Student: The target is bacterial DNA polymerase subunit beta, possibly just one domain of it: MNKSEALRFFEEHRQVLVGRFGIKRLALFGSVVRDQADKDSDLDVLVEFEPGNPYRRYFDLLFYLEDQLHCPIDLVCADAVRPQILPYIEKEALYVA

The starting design is a 63-residue minibinder: SIFRRRAELIVKTLREAVEASKSPEAKEIFQRLLDLYNRNGGSPEFQDRAQDLMDELYEAKNQ

Computed backbone of the complex, before any changes:
């Protein structure tokens, strides 16, 4: 999955993703954002959910993206990432919702 | 066996969350999730059947 394909998908599906999964913010990061991805690269996704229990929504979102994109998904919840690591992700994050 | 792979991922991810927690109640709830996985982990309905346990686990972990 390359950067252009990922951006088109998230643009086209923004309302569904936000509404179905209760997403406050969603960003891409990693090799896809840097235009360095190949066909075997993970799609790295950072999610911030609206308040409430995230466990069901995390897996629902992960499996939805797998079903739609047919590539490995590395889904990171912003509330669960170590505070020391988050600035490095946000430095390259490309927000799509 | 995509259903078993996804059930395994749910169990693995939540085990890591429980291990980061000091809640004995969360550990007990996770054991019930593991028992459900052992009975129904290959079923397409595992995630739906686990929903109440995921809710309980979240509440216990945040005590």
């Amino acid at each position: 999955m390359n950067k252009s394909e990922a951006l088109r998908f998230f643009e086209e599906h923004r309302q569904v993703l936000v509404g179905r999964f209760g997403i406050k913010r969603l960003a891409l990061f990693g090799s896809v954002v840097r235009d360095q991805a190949d066909k075997d690269s993970d799609l790295d996704v950072l999610v911030e959910f609206e308040p409430g229990n995230p466990y069901r929504r995390y897996f629902d979102l992960l499996f939805y993206l797998e079903d739609q994109l047919h590539c490995p998904i590395d889904l990171v919840c912003a509330d669960a990432v170590r505070p020391q690591i988050l600035p490095y992700i946000e430095k390259e994050a490309l927000y799509v919702a | 066996s995509i259903f078993r792979r996804r059930a395994e991922l749910i169990v693995k991810t939540l085990r890591e969350a429980v291990e980061a927690s000091k809640s004995p109640e969360a550990k007990e709830i996770f054991q019930r999730l593991l028992d459900l996985y052992n009975r129904n982990g290959g079923s397409p309905e595992f995630q739906d059947r686990a929903q109440d346990l995921m809710d309980e686990l979240y509440e216990a972990k945040n005590q």

Where do they meet?

Tutor: Every structure and binding outcome here is a computer prediction, not a measurement. The binder's first and third helices lie across a mostly helical stretch of the target, from G52 to D67. There the target offers aromatic Y55, F59 and F63, polar N53, positive R56, and acidic D60, E66 and D67.

Student: Every swap is in the binder. Does N40->A/M54->V bind less well than the start?

Tutor: No, it is predicted to bind better, and becomes the working design. In helix 3, V54 touches the target's Y55, R56 and F59, as methionine does. The smaller side chain may let helix 1 settle closer, since binder L9 now reaches target F59, and binder T13 and A17 reach target Y55, though some other contacts go. Position 40, in helix 2, is off the interface but could contribute.

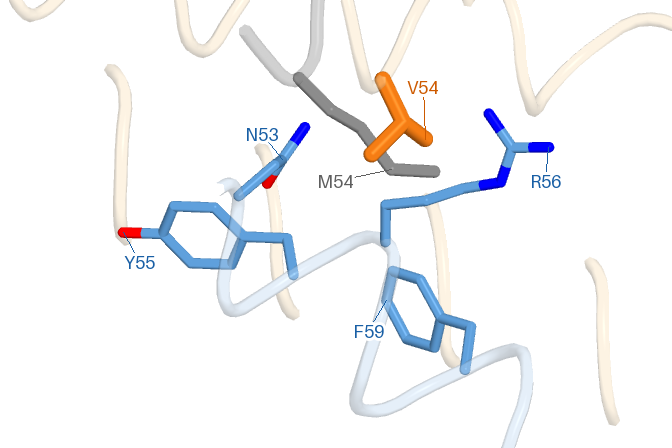
M54->V beside target N53, Y55, R56 and F59, with the old side chain gray, the new one orange and target residues blue. Dashes in these pictures mark polar contacts in a single prediction; the text counts only contacts that most of the models share.

Student: Does T13->I/D52->R bind more tightly or more loosely than the working design?

Tutor: Far more loosely, by prediction. The binder shifts, and I13 in helix 1 loses threonine's hold on target Y55 and F59. Position 52, in helix 3, has no lasting contact either way. The contacts don't explain the shift.

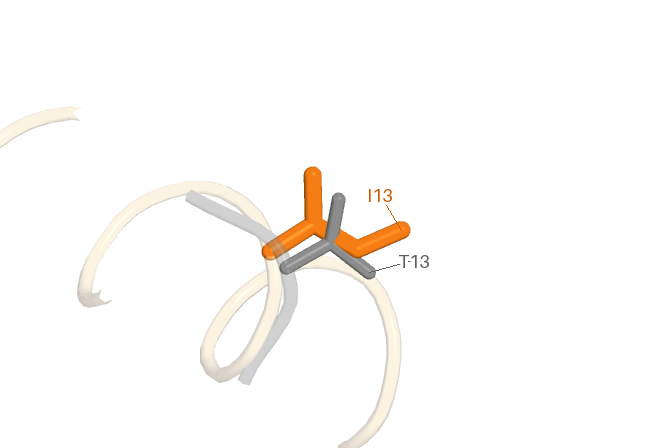
T13->I, with the old binder laid onto the new pose and no target residue near enough to draw.

Student: Describe the change in affinity from R6->I/D55->Y.

Tutor: Predicted affinity falls sharply, with no reliable pose. Binder R6, in helix 1, forms salt bridges with target E66 and D67, while binder D55, in helix 3, pairs with target R56 and hydrogen-bonds to N53. Uncharged replacements cannot keep those bridges, which may explain it.

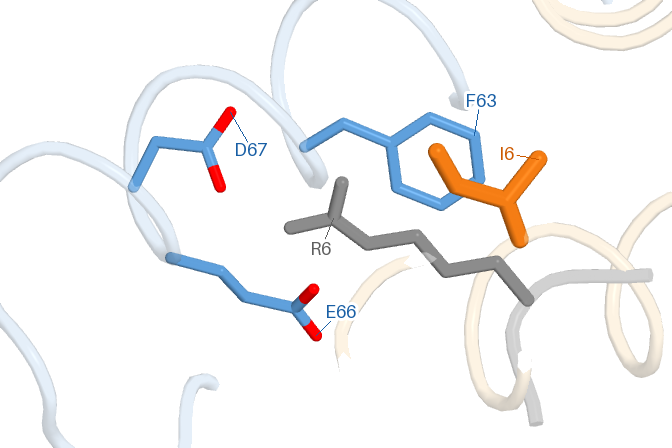
R6->I laid onto the earlier pose, with target F63, E66 and D67.

Student: What happens to binding with L14->M/A50->G/Q51->L/Y58->W?

Tutor: It is predicted to go up, and this becomes the working design. In helix 1, M14 adds target F59 to leucine's contact with Y55. In helix 3, L51 also gains F59 and hydrogen-bonds to target R56 through backbone. W58 covers target G52 through Y55, giving up tyrosine's hydrogen bond to G52, and position 50 stays out of contact. Fuller hydrophobic cover of F59 plausibly helps, as may a new salt bridge from binder D52 to target R56, but no swap can be singled out.

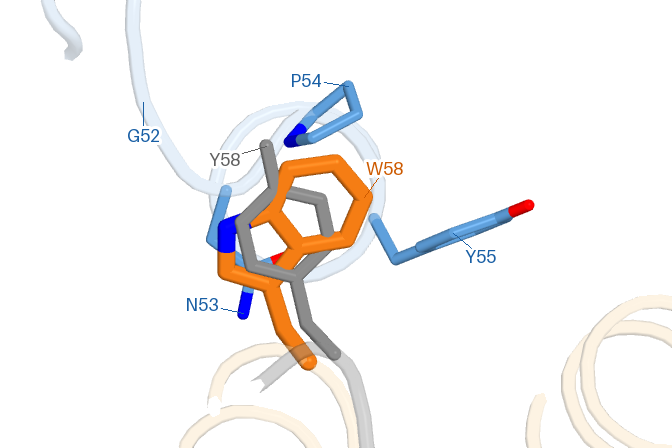
Y58->W with target G52, N53, P54 and Y55.

Student: How does I2->R/R39->E change affinity?

Tutor: It probably leaves it about unchanged, so neither swap is kept. Near the start of helix 1, isoleucine grazes target E66, whereas R2 forms a salt bridge with D67. Position 39, in helix 2, makes no lasting contact. A bridge at the rim may be too exposed to water to add much.

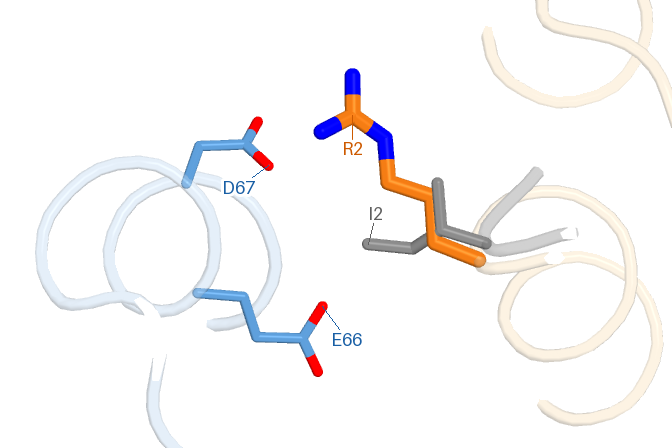
I2->R with target E66 and D67.

Student: Judge R6->Q/I10->V/L51->I/D55->S: does binding drop?

Tutor: Yes, predicted binding drops steeply. Binder Q6 and S55 offer hydrogen bonds in place of the salt bridges to target E66, D67 and R56. Binder V10, in helix 1, keeps target F59 and F63, but I51 loses F59. Neutral polar groups may be poor substitutes for charges here.

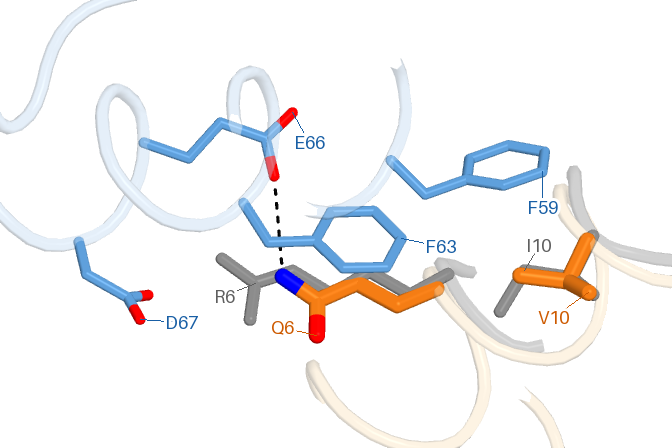
R6->Q and I10->V with target F59, F63, E66 and D67.

Student: Does R6->K/D52->N/V54->I/D55->S bind less well than the working design?

Tutor: Yes, far less well in the prediction. Binder K6 keeps the bridge to target D67 but loses E66, perhaps because lysine lacks arginine's broad, forked tip. Binder N52 and S55 give up their bridges to target R56, and I54 trades R56 for F59. Binder L9, T13 and A17 also lose aromatic contacts.

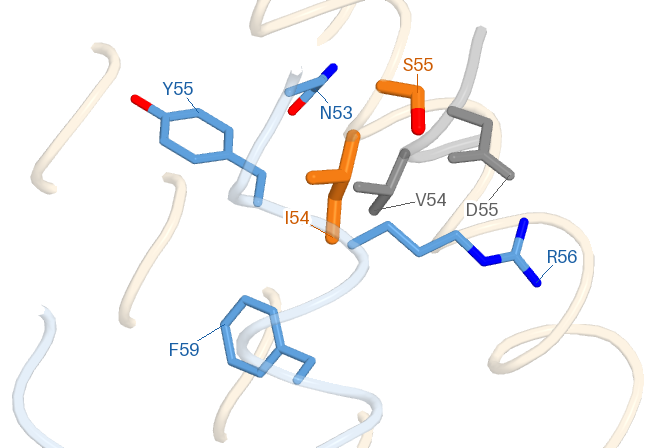
V54->I and D55->S with target N53, Y55, R56 and F59.

Student: Is L9->R/K12->P/K27->R/V54->I a tighter or a looser binder?

Tutor: Much looser, as modelled. The binder shifts, with R9 leaving leucine's place on target F59 for D74 and V76, and binder R5 losing its bridge to target E66. I54 adds target F59. Positions 12 and 27 stay out of contact, but proline could distort helix 1.

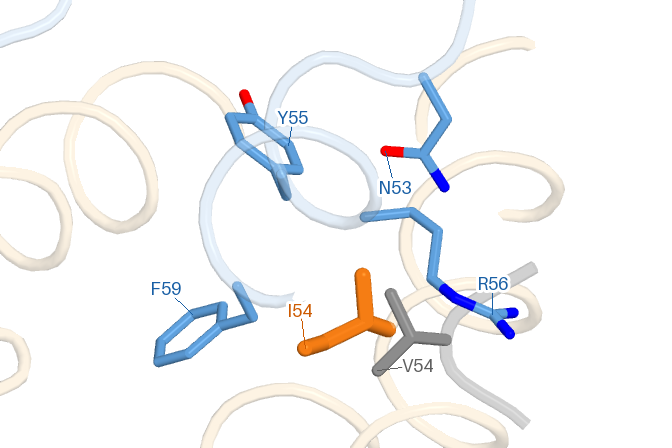
V54->I with target N53, Y55, R56 and F59.

Student: Describe the effect of I2->R/T13->I/G41->A/D52->R on affinity.

Tutor: Predicted affinity rises, and this becomes the working design. Binder I13 keeps target Y55 and F59 and adds the target's Y58, a ring that suits a hydrophobic side chain. Binder V54 regains target F59. Binder R2 only brushes target D67, R52 gives up aspartate's bridge to target R56, and A41, in a loop, makes no lasting contact. T13->I/D52->R fares badly in the earlier design, so its effect seems to depend on the surrounding residues.

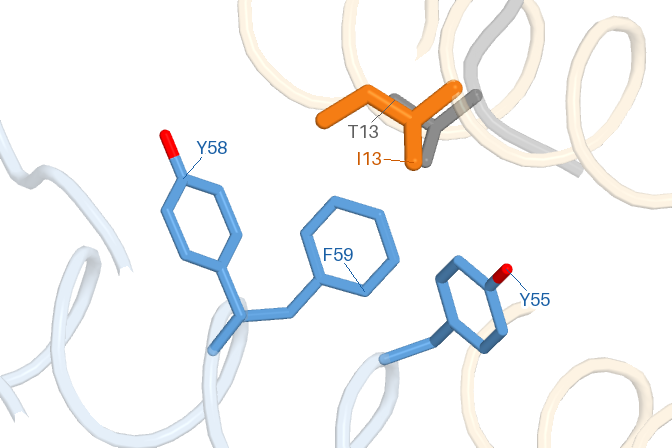
T13->I with target Y55, Y58 and F59.

Student: What happens to binding with R5->V/D55->T?

Tutor: It likely goes far down, and no dependable pose emerges. Binder R5, in helix 1, pairs with target E66, and binder D55 with target R56. Losing charge pairs at both ends of the site may unmoor the binder.

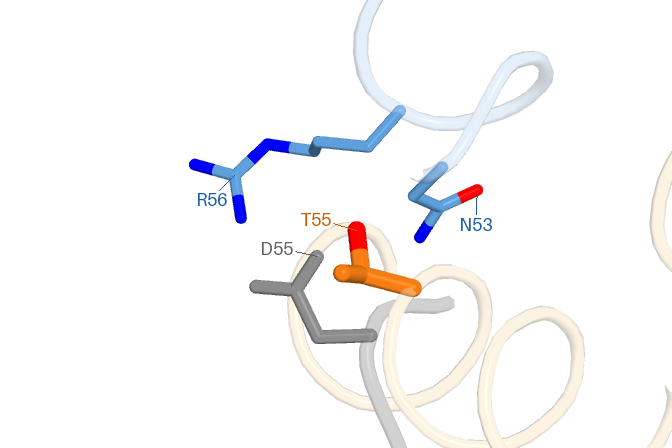
D55->T laid onto the earlier pose, with target N53 and R56.

Student: How does R6->L/I13->L change affinity?

Tutor: It probably lowers it greatly, leaving the binder's placement uncertain. Leucine cannot replace binder R6's bridges to target E66 and D67. At 13 it stays hydrophobic but branches differently, and whether that matters is unresolved.

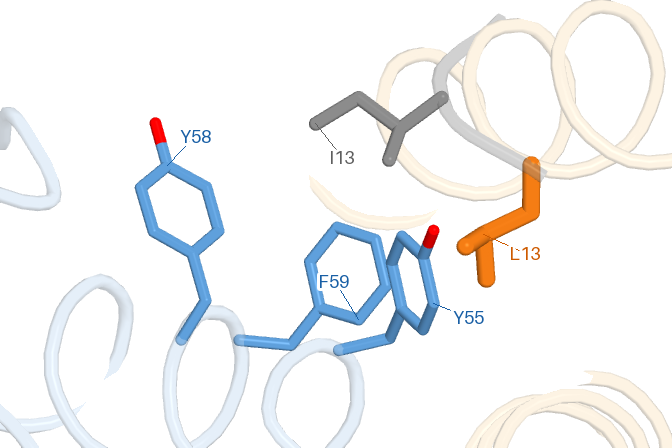
I13->L laid onto the earlier pose, with target Y55, Y58 and F59.

Student: Judge R5->Q/I13->V/M14->Q/L51->I: does binding drop?

Tutor: Yes, it is predicted to drop heavily, without a trustworthy pose. Binder Q5 lacks the charge for target E66. The other swaps shrink, make polar or reshape side chains that cover target F59, plausibly loosening the hydrophobic centre.

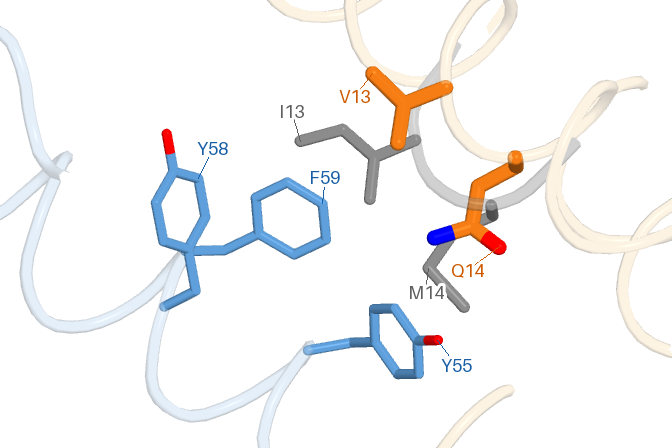
I13->V and M14->Q laid onto the earlier pose, with target Y55, Y58 and F59.

Student: Does R2->E/I29->V/F46->G/R52->D bind less well than the working design?

Tutor: Yes, predicted binding is weaker. Binder E2 puts a negative charge near target D67, D52 merely grazes target R56, and L51 loses its backbone hydrogen bond to R56. Positions 29 and 46 make no lasting target contact, though glycine could destabilize helix 3.

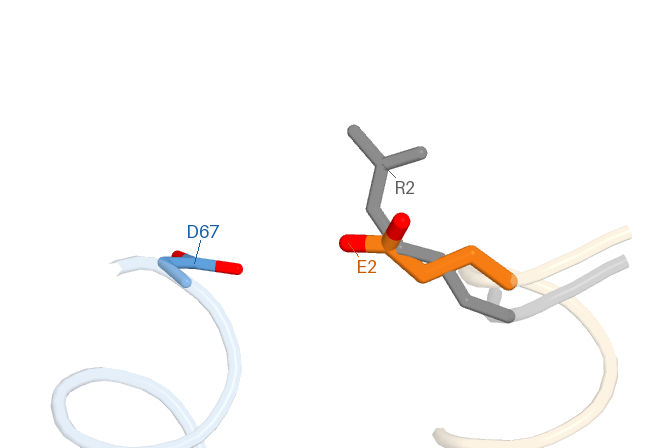
R2->E with target D67.

Student: Does R6->A/L9->T/R52->W/V54->E bind more tightly or more loosely?

Tutor: Far more loosely, the prediction says, with no settled pose. Binder A6 cannot bridge to the target's acids, T9 offers target F59 less hydrophobic surface, and E54 puts a charge where valine meets target Y55 and F59. Any could hurt, and the role of tryptophan at peripheral position 52 is unclear.

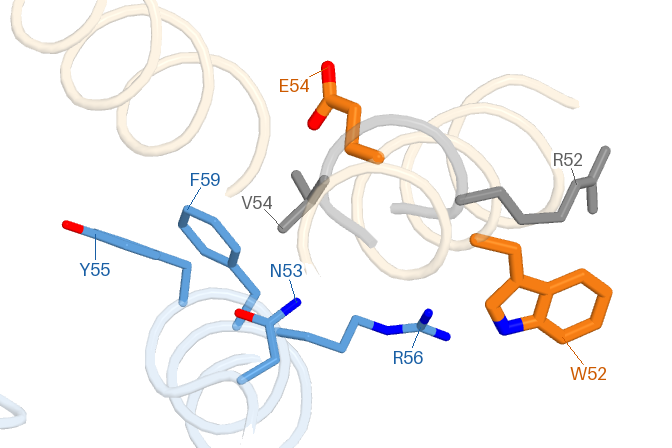
V54->E and R52->W laid onto the earlier pose, with target N53, Y55, R56 and F59.

Student: Describe the change in affinity from R5->K/L9->G/D55->S/W58->F.

Tutor: Predicted affinity falls a long way, and the pose is unreliable. Binder K5 keeps its charge, but G9 has no side chain for target F59, S55 has no charge for target R56, and F58 offers target G52 through Y55 a smaller ring. These losses may add up.

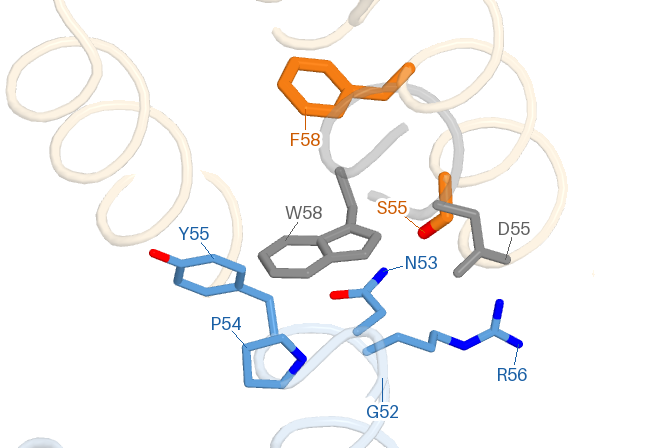
W58->F and D55->S laid onto the earlier pose, with target G52 through R56.

Student: What happens to binding with I10->V/I13->T/L51->R/D55->E?

Tutor: It likely goes down sharply, and the binder shifts. Binder V10 loses target F63, and T13 keeps only the target's Y58. Binder R51 gains a bridge to target D60 but sits near the like-charged R56, with which binder E55 still pairs. The new bridge apparently cannot offset the lost packing and possible repulsion.

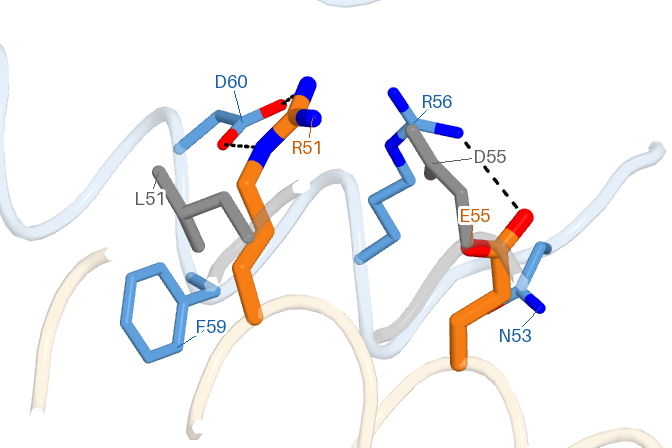
L51->R and D55->E with target N53, R56, F59 and D60.

Student: How does L51->S/D55->E change affinity?

Tutor: It probably lowers it substantially. Binder E55 keeps the links to target N53 and R56, but S51 leaves F59 and hardly reaches R56. Binder I13 and V54 also lose target Y58 and F59, respectively. Lost hydrophobic packing seems the likelier cause, though glutamate's extra length may contribute.

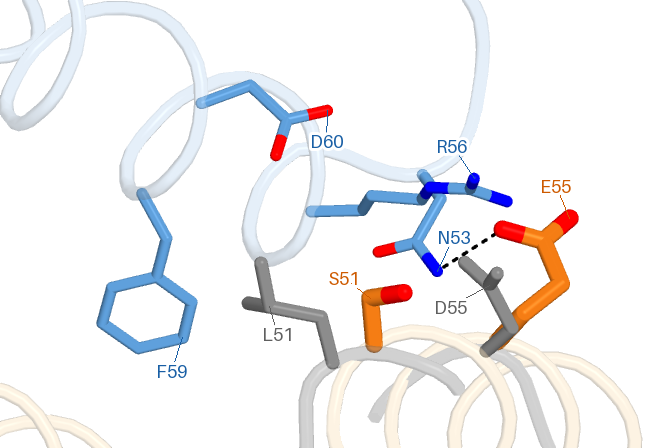
D55->E and L51->S with target N53, R56, F59 and D60.

Student: Judge R2->M/R6->D/Q47->K/L51->Q: does binding drop?

Tutor: Yes, a large drop is predicted, with no credible pose. Binder D6 would face target E66 and D67 with their own charge, and Q51 is more polar than the leucine on target F59. Binder K47 replaces a helix 3 glutamine resting on target F63, while M2 changes only a glancing contact.

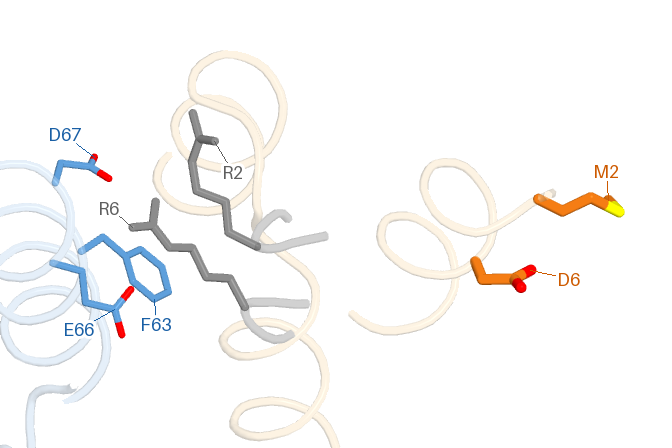
R6->D and R2->M laid onto the earlier pose, with target F63, E66 and D67.

Student: Does R6->N/L9->D/R52->M/W58->I bind less well than the working design?

Tutor: Yes, it is expected to bind far less well, and its position is uncertain. Binder N6 lacks arginine's charge, D9 brings an acid to target F59, and I58 lacks the flat ring that covers target G52 through Y55. Each may matter more than peripheral M52.

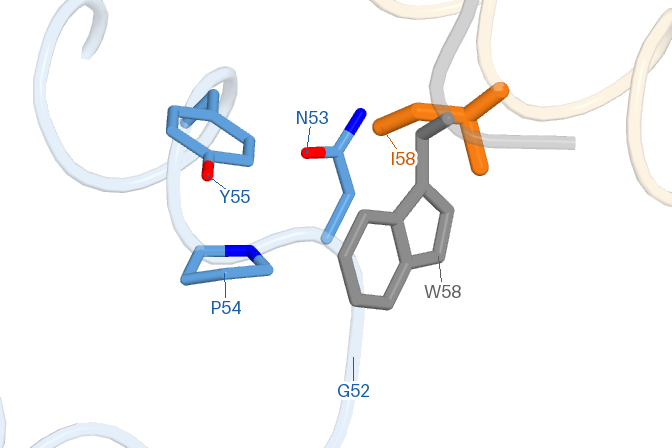
W58->I laid onto the earlier pose, with target G52, N53, P54 and Y55.

Student: Which design is best overall?

Tutor: The one carrying I2->R/T13->I/L14->M/N40->A/G41->A/A50->G/Q51->L/D52->R/M54->V/Y58->W. It is predicted to bind far better than the start, with a confidently modelled interface: SRFRRRAELIVKIMREAVEASKSPEAKEIFQRLLDLYNRAAGSPEFQDRGLRLVDELWEAKNQ

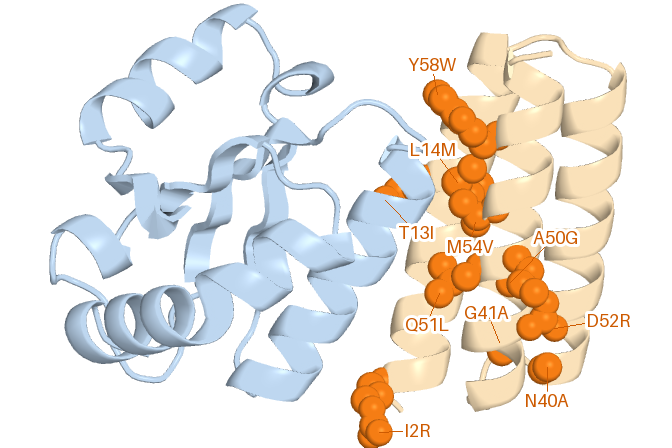
The final complex, with the target pale blue, the binder pale orange and side chains that differ from the start as orange spheres.

Student: What does this target want from a binder?

Tutor: The predictions favor a hydrophobic centre with matched charges on either side. Binder L9, I10, I13, M14, A17, L51 and V54 together cover the target's Y55, Y58, F59 and F63. Binder Q47 also rests on target F63, and the broad ring of W58 lies over target G52 through Y55.

At one end they favor arginines at binder positions 5 and 6 for target E66 and D67, and at the other an aspartate at 55 for target N53 and R56. Every design that replaces one of these fares far worse, although swaps always come in groups, so individual contributions remain inferences. Binder positions 2 and 52 seem less constrained.

The predictions argue against acids facing the target's E66 and D67, charged or small polar side chains in the hydrophobic centre, and proline or glycine in the contacting stretch of helix 1. They also suggest that an extra salt bridge is no substitute for close packing around target Y55 and F59.